# A helical minibinder against cytochrome c4

The binder covers a patch of cytochrome c4, from Gammaproteobacteria, made largely of loops, with helical segments alongside. This surface mixes aromatic and aliphatic side chains with exposed backbone groups and a few charges. Two helices of the 74-residue minibinder lie across it. None of these designs has been made or assayed: structures and outcomes alike are computed.

Target sequence: MLIHNKSIVLTIIMTLSPMALADDLGQTIVMQGNGKGAMACSICHGASGAGQAQAAFPKLAGLDPEYMQKQLEDFTTAKRNNPVMSPIAKALTKEEAVAVSSYFAQMPTPAPASANVDEPLIQAGKRLAEEGNWANDIPSCFACHGTNANGIGANFPALAGQHASYIEQQLNAWRSGQRSNDPNQLMASVSQRLSEAEIKAVSAFLANLSVTEH

Starting binder sequence: MSEAEQILLNHLKELKKHKKKTGDEEETEKVAKKIIKFYLKYFGGFDEDDEEQKEEMEEIEEKLEKIFNDYLKQ

Co-folded model of the target and the binder:
């Protein structure tokens, strides 16, 4: 099919212009905020998108941009409620949400922090992430979130190197119903089947997992 | 391939790896059935409490079990 009409030419011009503006816009909002109630994203998520483990602010660098756009949209609704991110997301226009998502998605994924690790805990988490616990109807994390938790598309984000505190917080938010934006209630179902010990184990393992292991 | 299809394939690959590691064919068959039921419920939209869907679900389960068994023999 050949493209040869005015609508297609106009679309090309508009896509080039908004795309260039969106790249600059994304950096500006991430570093300075939008001046309309969305504070600079870097204050919590870092200029490199590394987040902050102590506060459970997630790593955003390298995440799927459509995933992040959907999260920002869902923060504006009852599907995902968070006292920090919900007001920020409501202060972003859709174009601004696309721009910041694109900006973070292009960042290299930070290496996980080297830390003193509880090796038995990490090994329990590894077994759960690689094999699941089918005796309790718990699928492996890697089957849905990709080999080595590198992600599968927009609906199954990368988990490798994500902060353990954030992962634990999200699993608990799904268990309580505070987060209900998961497709087909998959994560709510998984989270309700996990024990508290399993949540800690898998969160620790994923947080210490390197982004690429070949 | 779709996200759902890739997820099913990933489960099958993991199960084959587990079968080679343990050699436990009875456990492998039990887990295969659980994977298939999980997939149909959460990706196929089947309601196992619906009596009419239950019969259709069982037919599809049998077909998926055959596909799983053929792959696991390779």
């Amino acid at each position: 099919m050949l493209i040869h009409n005015k609508s297609i030419v106009l679309t090309i011009i508009m896509t080039l212009s908004p795309m260039a503006l969106a790249d600059d816009l994304g950096q500006t909002i991430v570093m300075q905020g939008n001046g309309k109630g969305a504070m600079a994203c870097s204050i919590c998520h870092g200029a490199s998108g590394a987040g902050q483990a102590q506060a459970a602010f997630p790593k955003l660098a390298g995440l799927d941009p459509e995933y992040m756009q959907k999260q920002l949209e869902d923060f504006t609704t009852a599907k995902r409620n968070n006292p920090v991110m919900s007001p920020i997301a409501k202060a972003l226009t859709k174009e601004e949400a696309v721009a910041v998502s694109s900006y973070f998605a292009q960042m290299p994924t930070p290496a996980p922090a080297s830390a003193n690790v509880d090796e038995p805990l990490i090994q329990a988490g590894k077994r759960l992430a690689e094999e699941g616990n089918w005796a309790n109807d718990i699928p492996s994390c890697f089957a849905c979130h990709g080999t080595n938790a590198n992600g599968i598309g927009a609906n199954f984000p990368a988990l490798a190197g994500q902060h353990a505190s954030y992962i634990e917080q999200q699993l608990n938010a799904w268990r309580s119903g505070q987060r209900s934006n998961d497709p087909n209630q998959l994560m709510a179902s998984v989270s309700q089947r996990l024990s508290e010990a399993e949540i800690k184990a898998v969160s620790a393992f994923l947080a210490n997992l390197s982004v690429t292991e070949h | 391939m779709s996200e759902a299809e890739q997820i099913l394939l990933n489960h099958l690959k993991e199960l084959k790896k587990h079968k080679k590691k343990t050699g436990d064919e009875e456990e492998t068959e039990k887990v295969a059935k659980k994977i298939i039921k999980f997939y149909l419920k959460y990706f196929g939209g089947f309601d196992e409490d619906d009596e009419e869907q239950k019969e259709e679900m069982e037919e599809i389960e049998e077909k998926l079990e055959k596909i799983f068994n053929d792959y696991l023999k390779q």

Binder helix 1 runs past the target's loop from Ile152 to Phe156 and over its Ala143. Helix 2 stretches from the target's Trp134 to its Leu186 and Arg193. Throughout, residues numbered above 100 belong to the target, and the rest to the binder. Each step makes one substitution in the parent, meaning the best design so far, and only an improvement is carried forward.

## The Phe156 loop and the Leu186 patch

Step 1 changes glutamate 3 to threonine, and the predicted consequence for complex formation is a loss. Near the start of helix 1, Glu3 lies against the target's Ile152, Asn155 and Phe156, hydrogen bonding to the backbone of Ala154 and Asn155 and to the Asn155 side chain. Threonine keeps only the contact with Phe156. It is probably too short to reach the loop's polar groups.

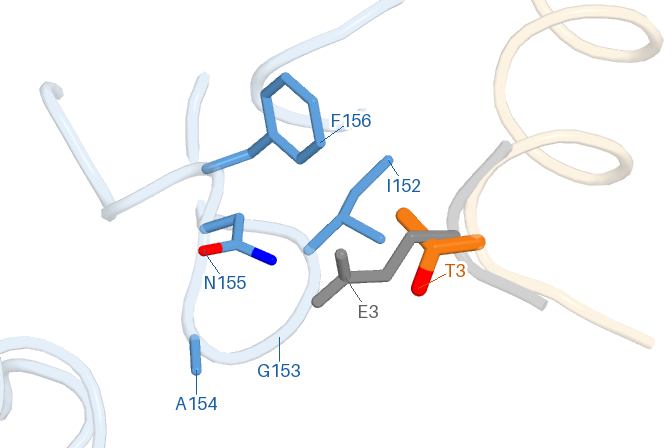
Glutamate 3 (gray) to threonine (orange), with target residues Ile152 through Phe156 in blue. Only one of the repeated predictions is pictured each time, with dashes for its possible hydrogen bonds; some don't hold up in repeat predictions, and the text doesn't count them.

When tyrosine 42 to asparagine is modeled in step 2, the complex is destabilized. On helix 2, Tyr42 rests on the target's Leu186 and Ser189 and hydrogen bonds to Ser189 and Arg193. Asparagine preserves the Leu186 contact and the bond from the binder's backbone to Asn184, but loses Ser189 and Arg193. A small polar group apparently cannot replace a hydroxyl held out on a ring.

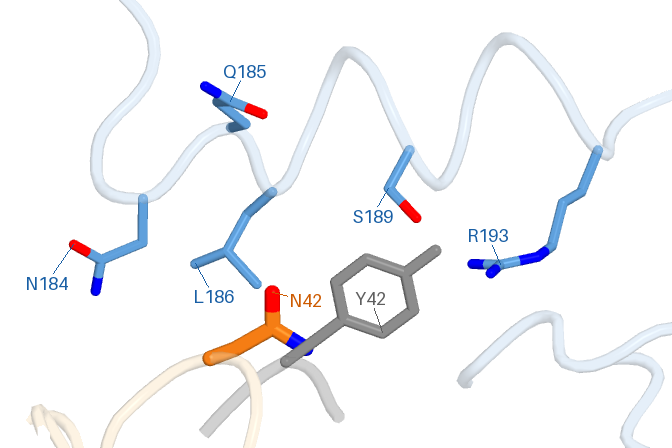
Tyrosine 42 to asparagine, beside the target's Asn184, Leu186, Ser189 and Arg193.

Taken on its own, phenylalanine 38 to glutamate, step 3, is predicted to disfavor binding strongly. Phe38 extends from helix 2 to the target's Trp134, Pro139 and Leu186. Glutamate gives up all of these for a salt bridge with Arg193. Elsewhere, binder Tyr42 gains contact with Asn184, while binder Glu14 loses its bond to the Ala143 backbone. The new ion pair seems poor compensation for uncovering a hydrophobic patch.

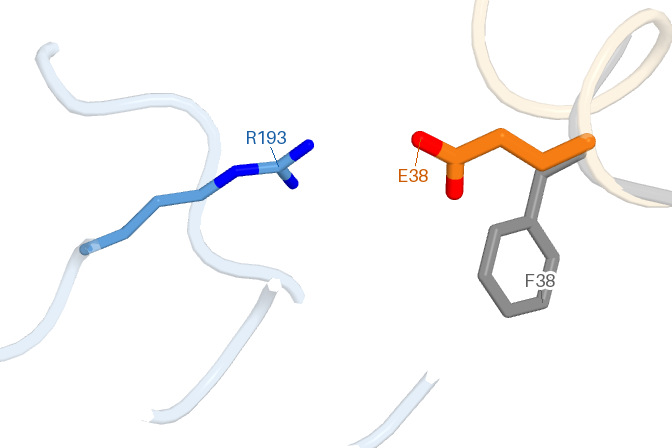
Phenylalanine 38 to glutamate near target Arg193, with the old binder superimposed on the new pose.

## Around Ala143 and Trp134

In step 4, following glutamate 14 to alanine, computed affinity stays about level with the parent's. Glu14, on helix 1, touches the target's Ala143 and hydrogen bonds to its backbone and to Ser140, whereas alanine only grazes Glu130. Binder His18 gains a hydrogen bond to Glu131, and binder Glu3 loses its bond to the Asn155 backbone. Either the changes offset one another, or the Glu14 bonds are worth little more than bonds to water.

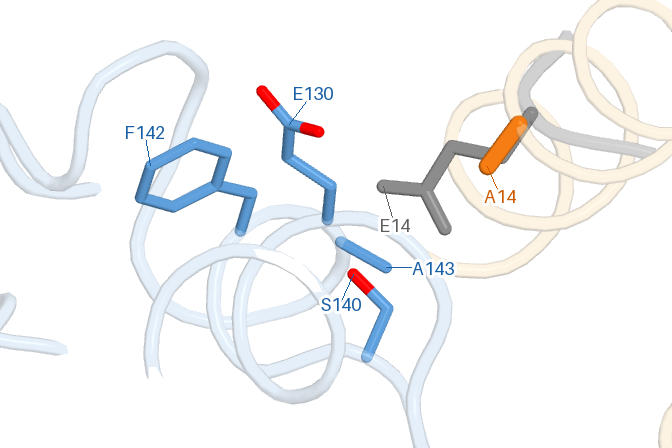
Glutamate 14 to alanine, with the target's Glu130, Ser140, Phe142 and Ala143.

Step 5 is lysine 34 to valine, which, if tested, is expected to come out far behind the parent. Lys34 on helix 2 lies against the target's Trp134, hydrogen bonds to its backbone and forms a salt bridge with Asp137. Lysine suits such a site because it carries a positive charge at the end of a hydrocarbon stem. Valine has neither the reach nor the charge, a plausible cause, although the variant cannot be placed reliably enough to read its contacts.

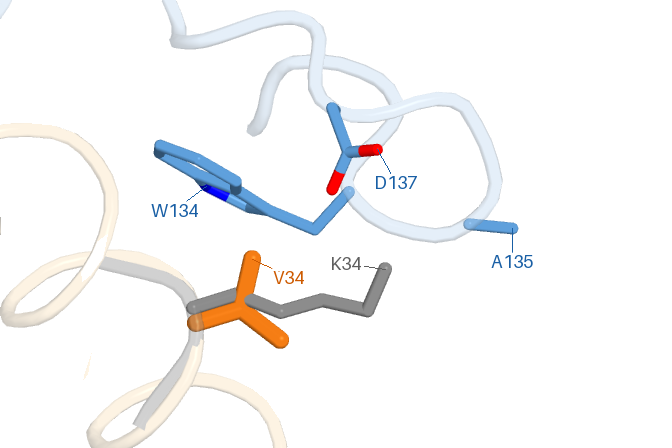
Lysine 34 to valine near target Trp134, Ala135 and Asp137, with the variant superimposed on the parent's pose.

Step 6 takes isoleucine 7 to glycine, with a large predicted loss in complex formation. Ile7, on helix 1, nestles against the target's Ala143, Cys144 and Phe156. With glycine, no dependable binding arrangement emerges. Removing the side chain would leave this nonpolar surface uncovered, and glycine's flexibility may also loosen the helix.

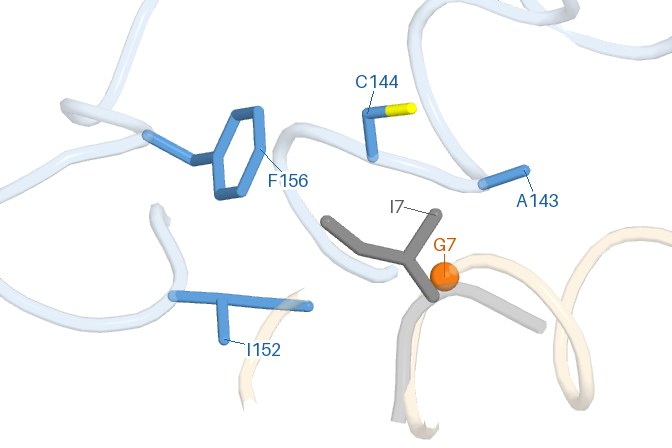
Isoleucine 7 to glycine, with the target's Ala143, Cys144, Ile152 and Phe156.

Modeling isoleucine 7 to arginine in step 7 leaves the complex greatly destabilized. Again the binder's placement is uncertain. Arginine has ample bulk and is comfortable in helices, so the likely trouble is fitting a long, charged side chain into the nonpolar space between Ala143, Cys144 and Phe156.

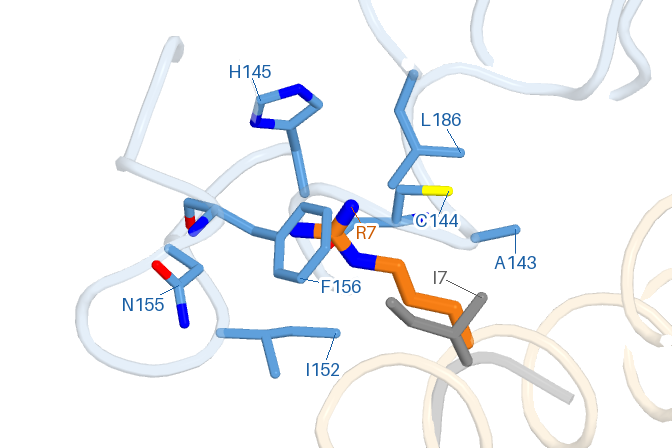
Isoleucine 7 to arginine near target Ala143, Cys144, Phe156 and their neighbors, with the variant superimposed on the parent's pose.

By itself, isoleucine 35 to valine, step 8, appears neutral for predicted binding. Both side chains reach from helix 2 to the target's Trp134. Valine is one carbon smaller but similarly branched and nonpolar, which seems sufficient here. The parent keeps Ile35.

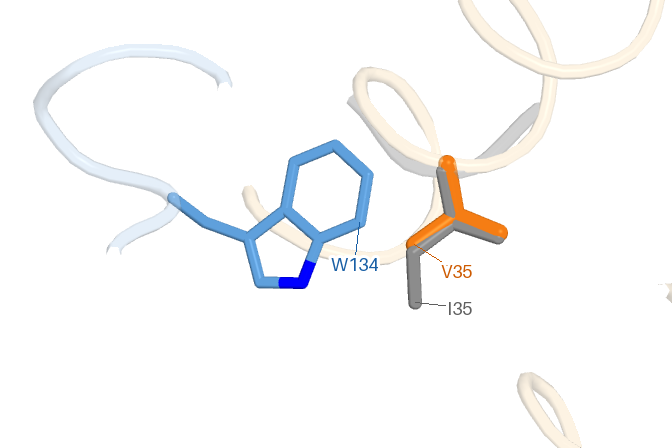
Isoleucine 35 to valine, next to target Trp134.

With lysine 34 to alanine in step 9, predicted affinity falls far below the parent's. The interactions with Trp134 and Asp137 vanish, and the binder shifts so that Ala34 meets the target's Ala143. Binder Glu3 also loses its bond to the Asn155 backbone. Because alanine favors helices yet fares poorly, as valine does, the missing lysine contacts are the likelier explanation for both results.

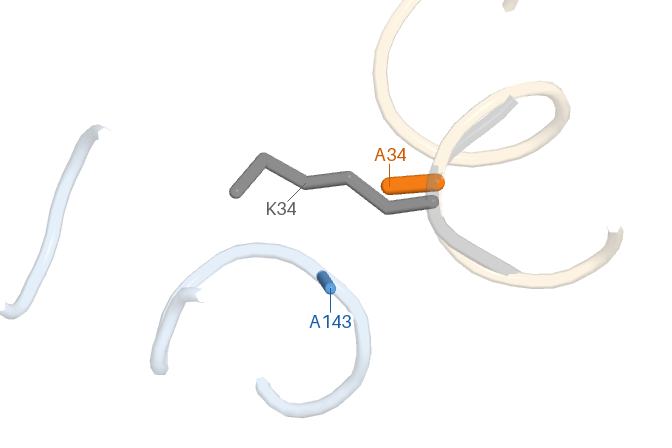
Lysine 34 to alanine near target Ala143, with the old binder superimposed on the new pose.

## Polar contacts along both helices

Step 10 changes tyrosine 42 to arginine, and in a test this variant would be expected to trail the parent by a wide margin. Much is retained: the backbone bond to Asn184, the contact with Leu186 and a hydrogen bond to Ser189. However, a positive charge now sits close to the target's Arg193, formerly a hydrogen bond partner, and binder Glu3 loses touch with Ile152. Repulsion may explain why arginine costs more than neutral asparagine.

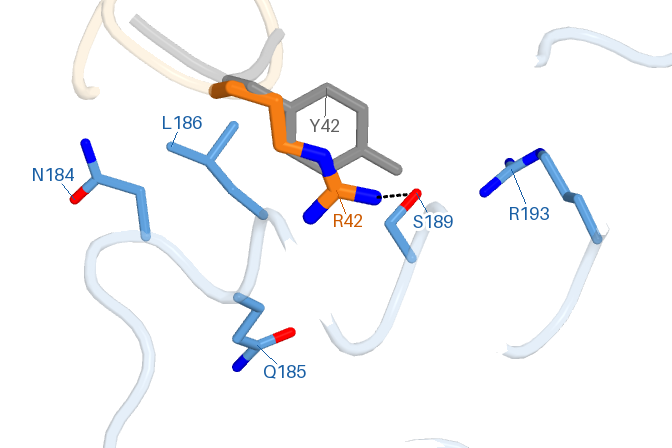
Tyrosine 42 to arginine, with the target's Asn184, Leu186, Ser189 and Arg193.

For asparagine 10 to isoleucine, step 11, the computed consequence is a large loss of binding. Asn10, on helix 1, touches the target's Ala143 and hydrogen bonds to its backbone. Isoleucine keeps the contact but cannot make the bond. One helical turn away, binder Glu14 also loses both its packing and its hydrogen bond with Ala143, suggesting that the disturbance spreads beyond the substituted residue.

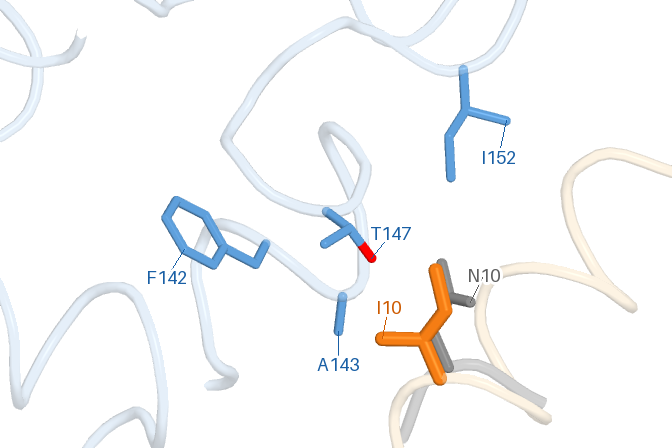
Asparagine 10 to isoleucine, among target residues Phe142, Ala143, Thr147 and Ile152.

When step 12 models glutamate 3 to asparagine, the complex is less stable. Asparagine touches only Ile152, with none of glutamate's hydrogen bonds to the target loop, and binder Gln6 loses its own contact with Ile152. Together with threonine, this suggests that polarity alone is insufficient: the loop seems to need glutamate's length, its charge, or both.

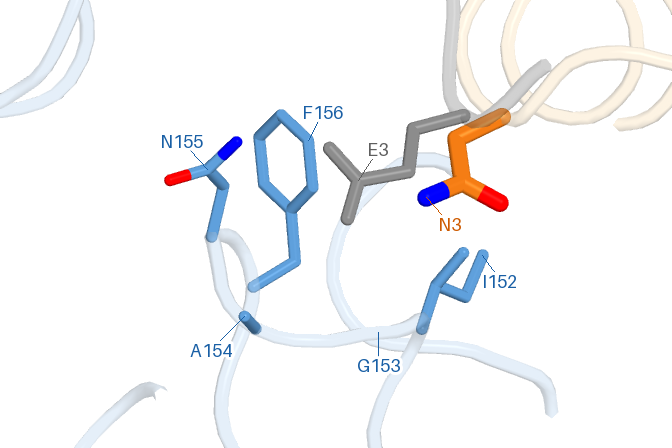
Glutamate 3 to asparagine, beside the target loop from Ile152 to Phe156.

## Between Phe156 and Leu186

Considered alone, phenylalanine 43 to isoleucine, step 13, is predicted to favor binding. Phe43 on helix 2 sits against the target's Phe156 and Leu186, while isoleucine only brushes these and Asn184. Elsewhere, binder Glu3 gains contact with Gly153 and binder Phe38 with Val190, although binder His11 parts from Trp134. The local contacts do not explain the gain, but a smaller side chain may let the rest of the interface settle. The Ile43 variant becomes the parent.

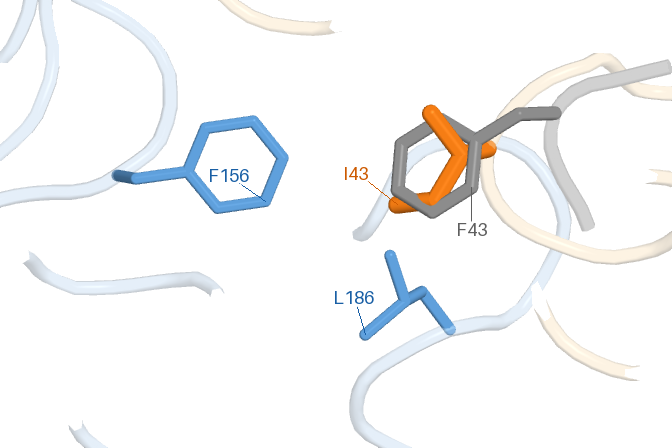
Phenylalanine 43 to isoleucine, with the target's Phe156 and Leu186.

## The face of helix 1

After glutamate 14 to tryptophan in step 14, the new parent's computed affinity is roughly maintained. Tryptophan trades the bonds to Ser140 and Ala143 for hydrogen bonds to Glu131 and the Glu130 backbone, and it leans on Glu131 and Trp134. Since alanine is also tolerated, position 14 seems to depend little on any particular set of contacts. Glu14 stays.

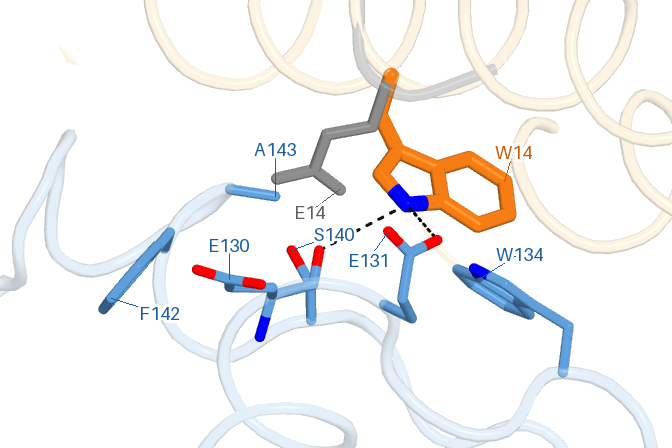
Glutamate 14 to tryptophan, with the target's Glu130, Glu131, Trp134, Ser140 and Ala143.

Step 15, asparagine 10 to leucine, is expected to come out about level with the parent if tested. Leucine loses the hydrogen bond to the Ala143 backbone but touches both Ala143 and Gly146. Loss of that bond is therefore unlikely to be the whole explanation for isoleucine's result. Isoleucine branches closer to the backbone and may fit less easily, though the two substitutions are made in different parents. Asn10 is retained.

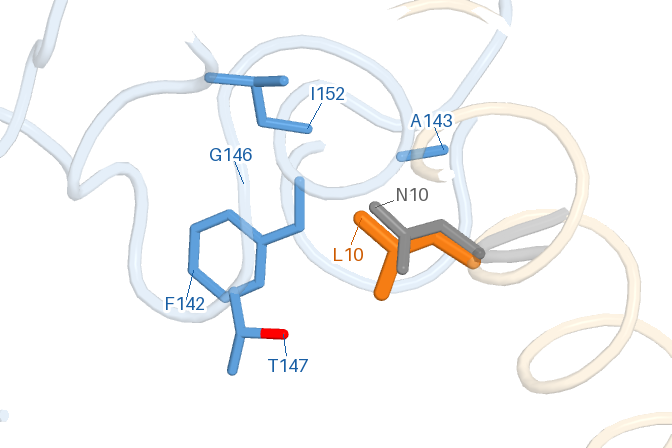
Asparagine 10 to leucine, near target residues Phe142, Ala143, Gly146, Thr147 and Ile152.

Step 16 turns isoleucine 7 to glutamate, and the predicted effect on complex formation is a severe loss. In this parent, Ile7 rests on the target's Cys144 and Phe156. The variant adopts a different pose, in which Glu7 touches Gly153 and Asn155 and hydrogen bonds to the latter. Glycine, arginine and glutamate all point to the same inference: this site needs nonpolar bulk.

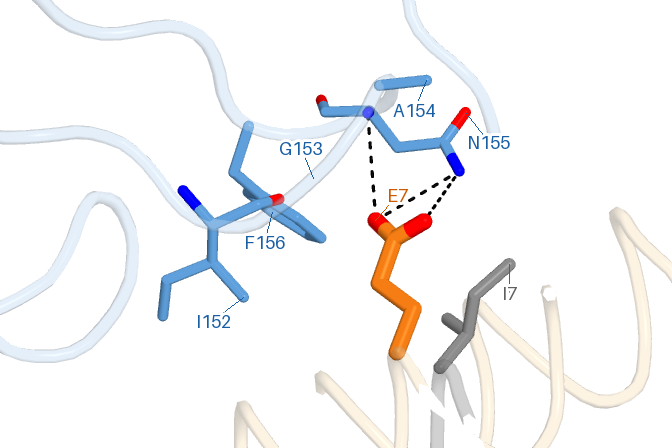
Isoleucine 7 to glutamate near target residues Ile152 through Phe156, with the old binder superimposed on the new pose.

## Helix 2 near Asn184

On its own, glycine 44 to leucine, step 17, appears to favor binding in the model. Either residue only skims the target's Asn184, so direct contacts do not account for the result. Leucine generally supports a helix better than glycine and might steady this end of helix 2. The substitution is carried forward.

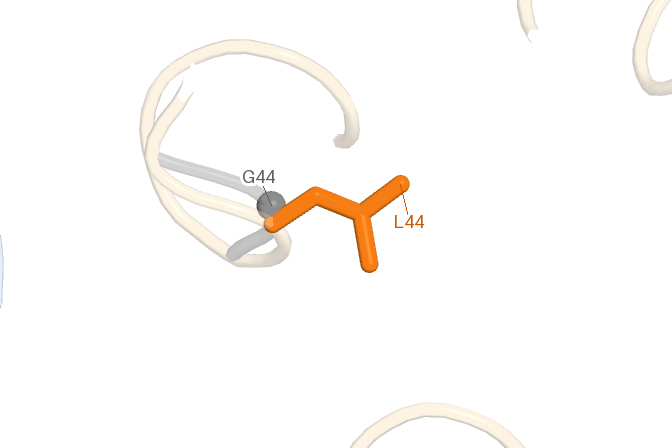
Glycine 44 to leucine, with no target residue near enough to be drawn.

## The interface as a whole

The best design in the series combines phenylalanine 43 to isoleucine with glycine 44 to leucine. Its predicted binding is far better than that of the starting design, and its interface is modeled with confidence, with binder Ile43 now resting against the target's Leu186.

Final binder sequence: MSEAEQILLNHLKELKKHKKKTGDEEETEKVAKKIIKFYLKYILGFDEDDEEQKEEMEEIEEKLEKIFNDYLKQ

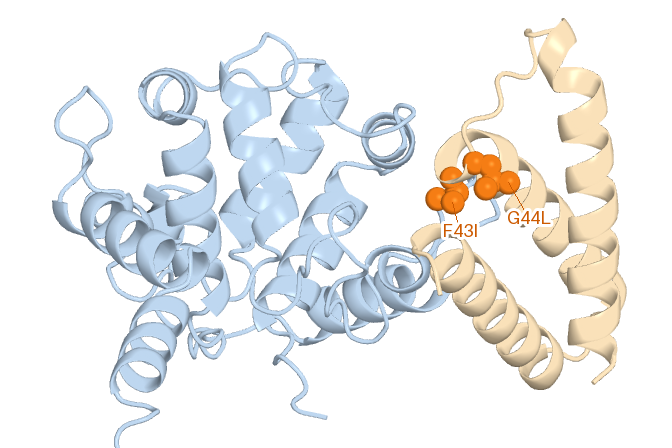
The whole final complex, with the target in pale blue, the binder in pale orange and the substituted side chains, Ile43 and Leu44, as orange spheres.

On helix 1, the predictions favor a long, acidic glutamate at position 3 to bond with the target loop around Asn155, and a nonpolar isoleucine at position 7 to cover Cys144 and Phe156. Position 10 accepts asparagine or leucine, while position 14 tolerates side chains as different as glutamate, alanine and tryptophan.

On helix 2, they favor lysine at 34 to span Trp134 and Asp137, a hydrophobic ring at 38 against Trp134, Pro139 and Leu186, and tyrosine at 42 to reach Leu186 and Ser189. Isoleucine and valine serve about equally at 35. Isoleucine is preferred to phenylalanine at 43 and leucine to glycine at 44, for reasons the contacts leave open.

The predictions argue against shortening the side chains at 3, 34 or 42, placing glycine or a charge at 7, and using isoleucine at 10. They also disfavor a positive charge at 42, beside the target's Arg193, and an acid at 38, even though it can pair with that same arginine.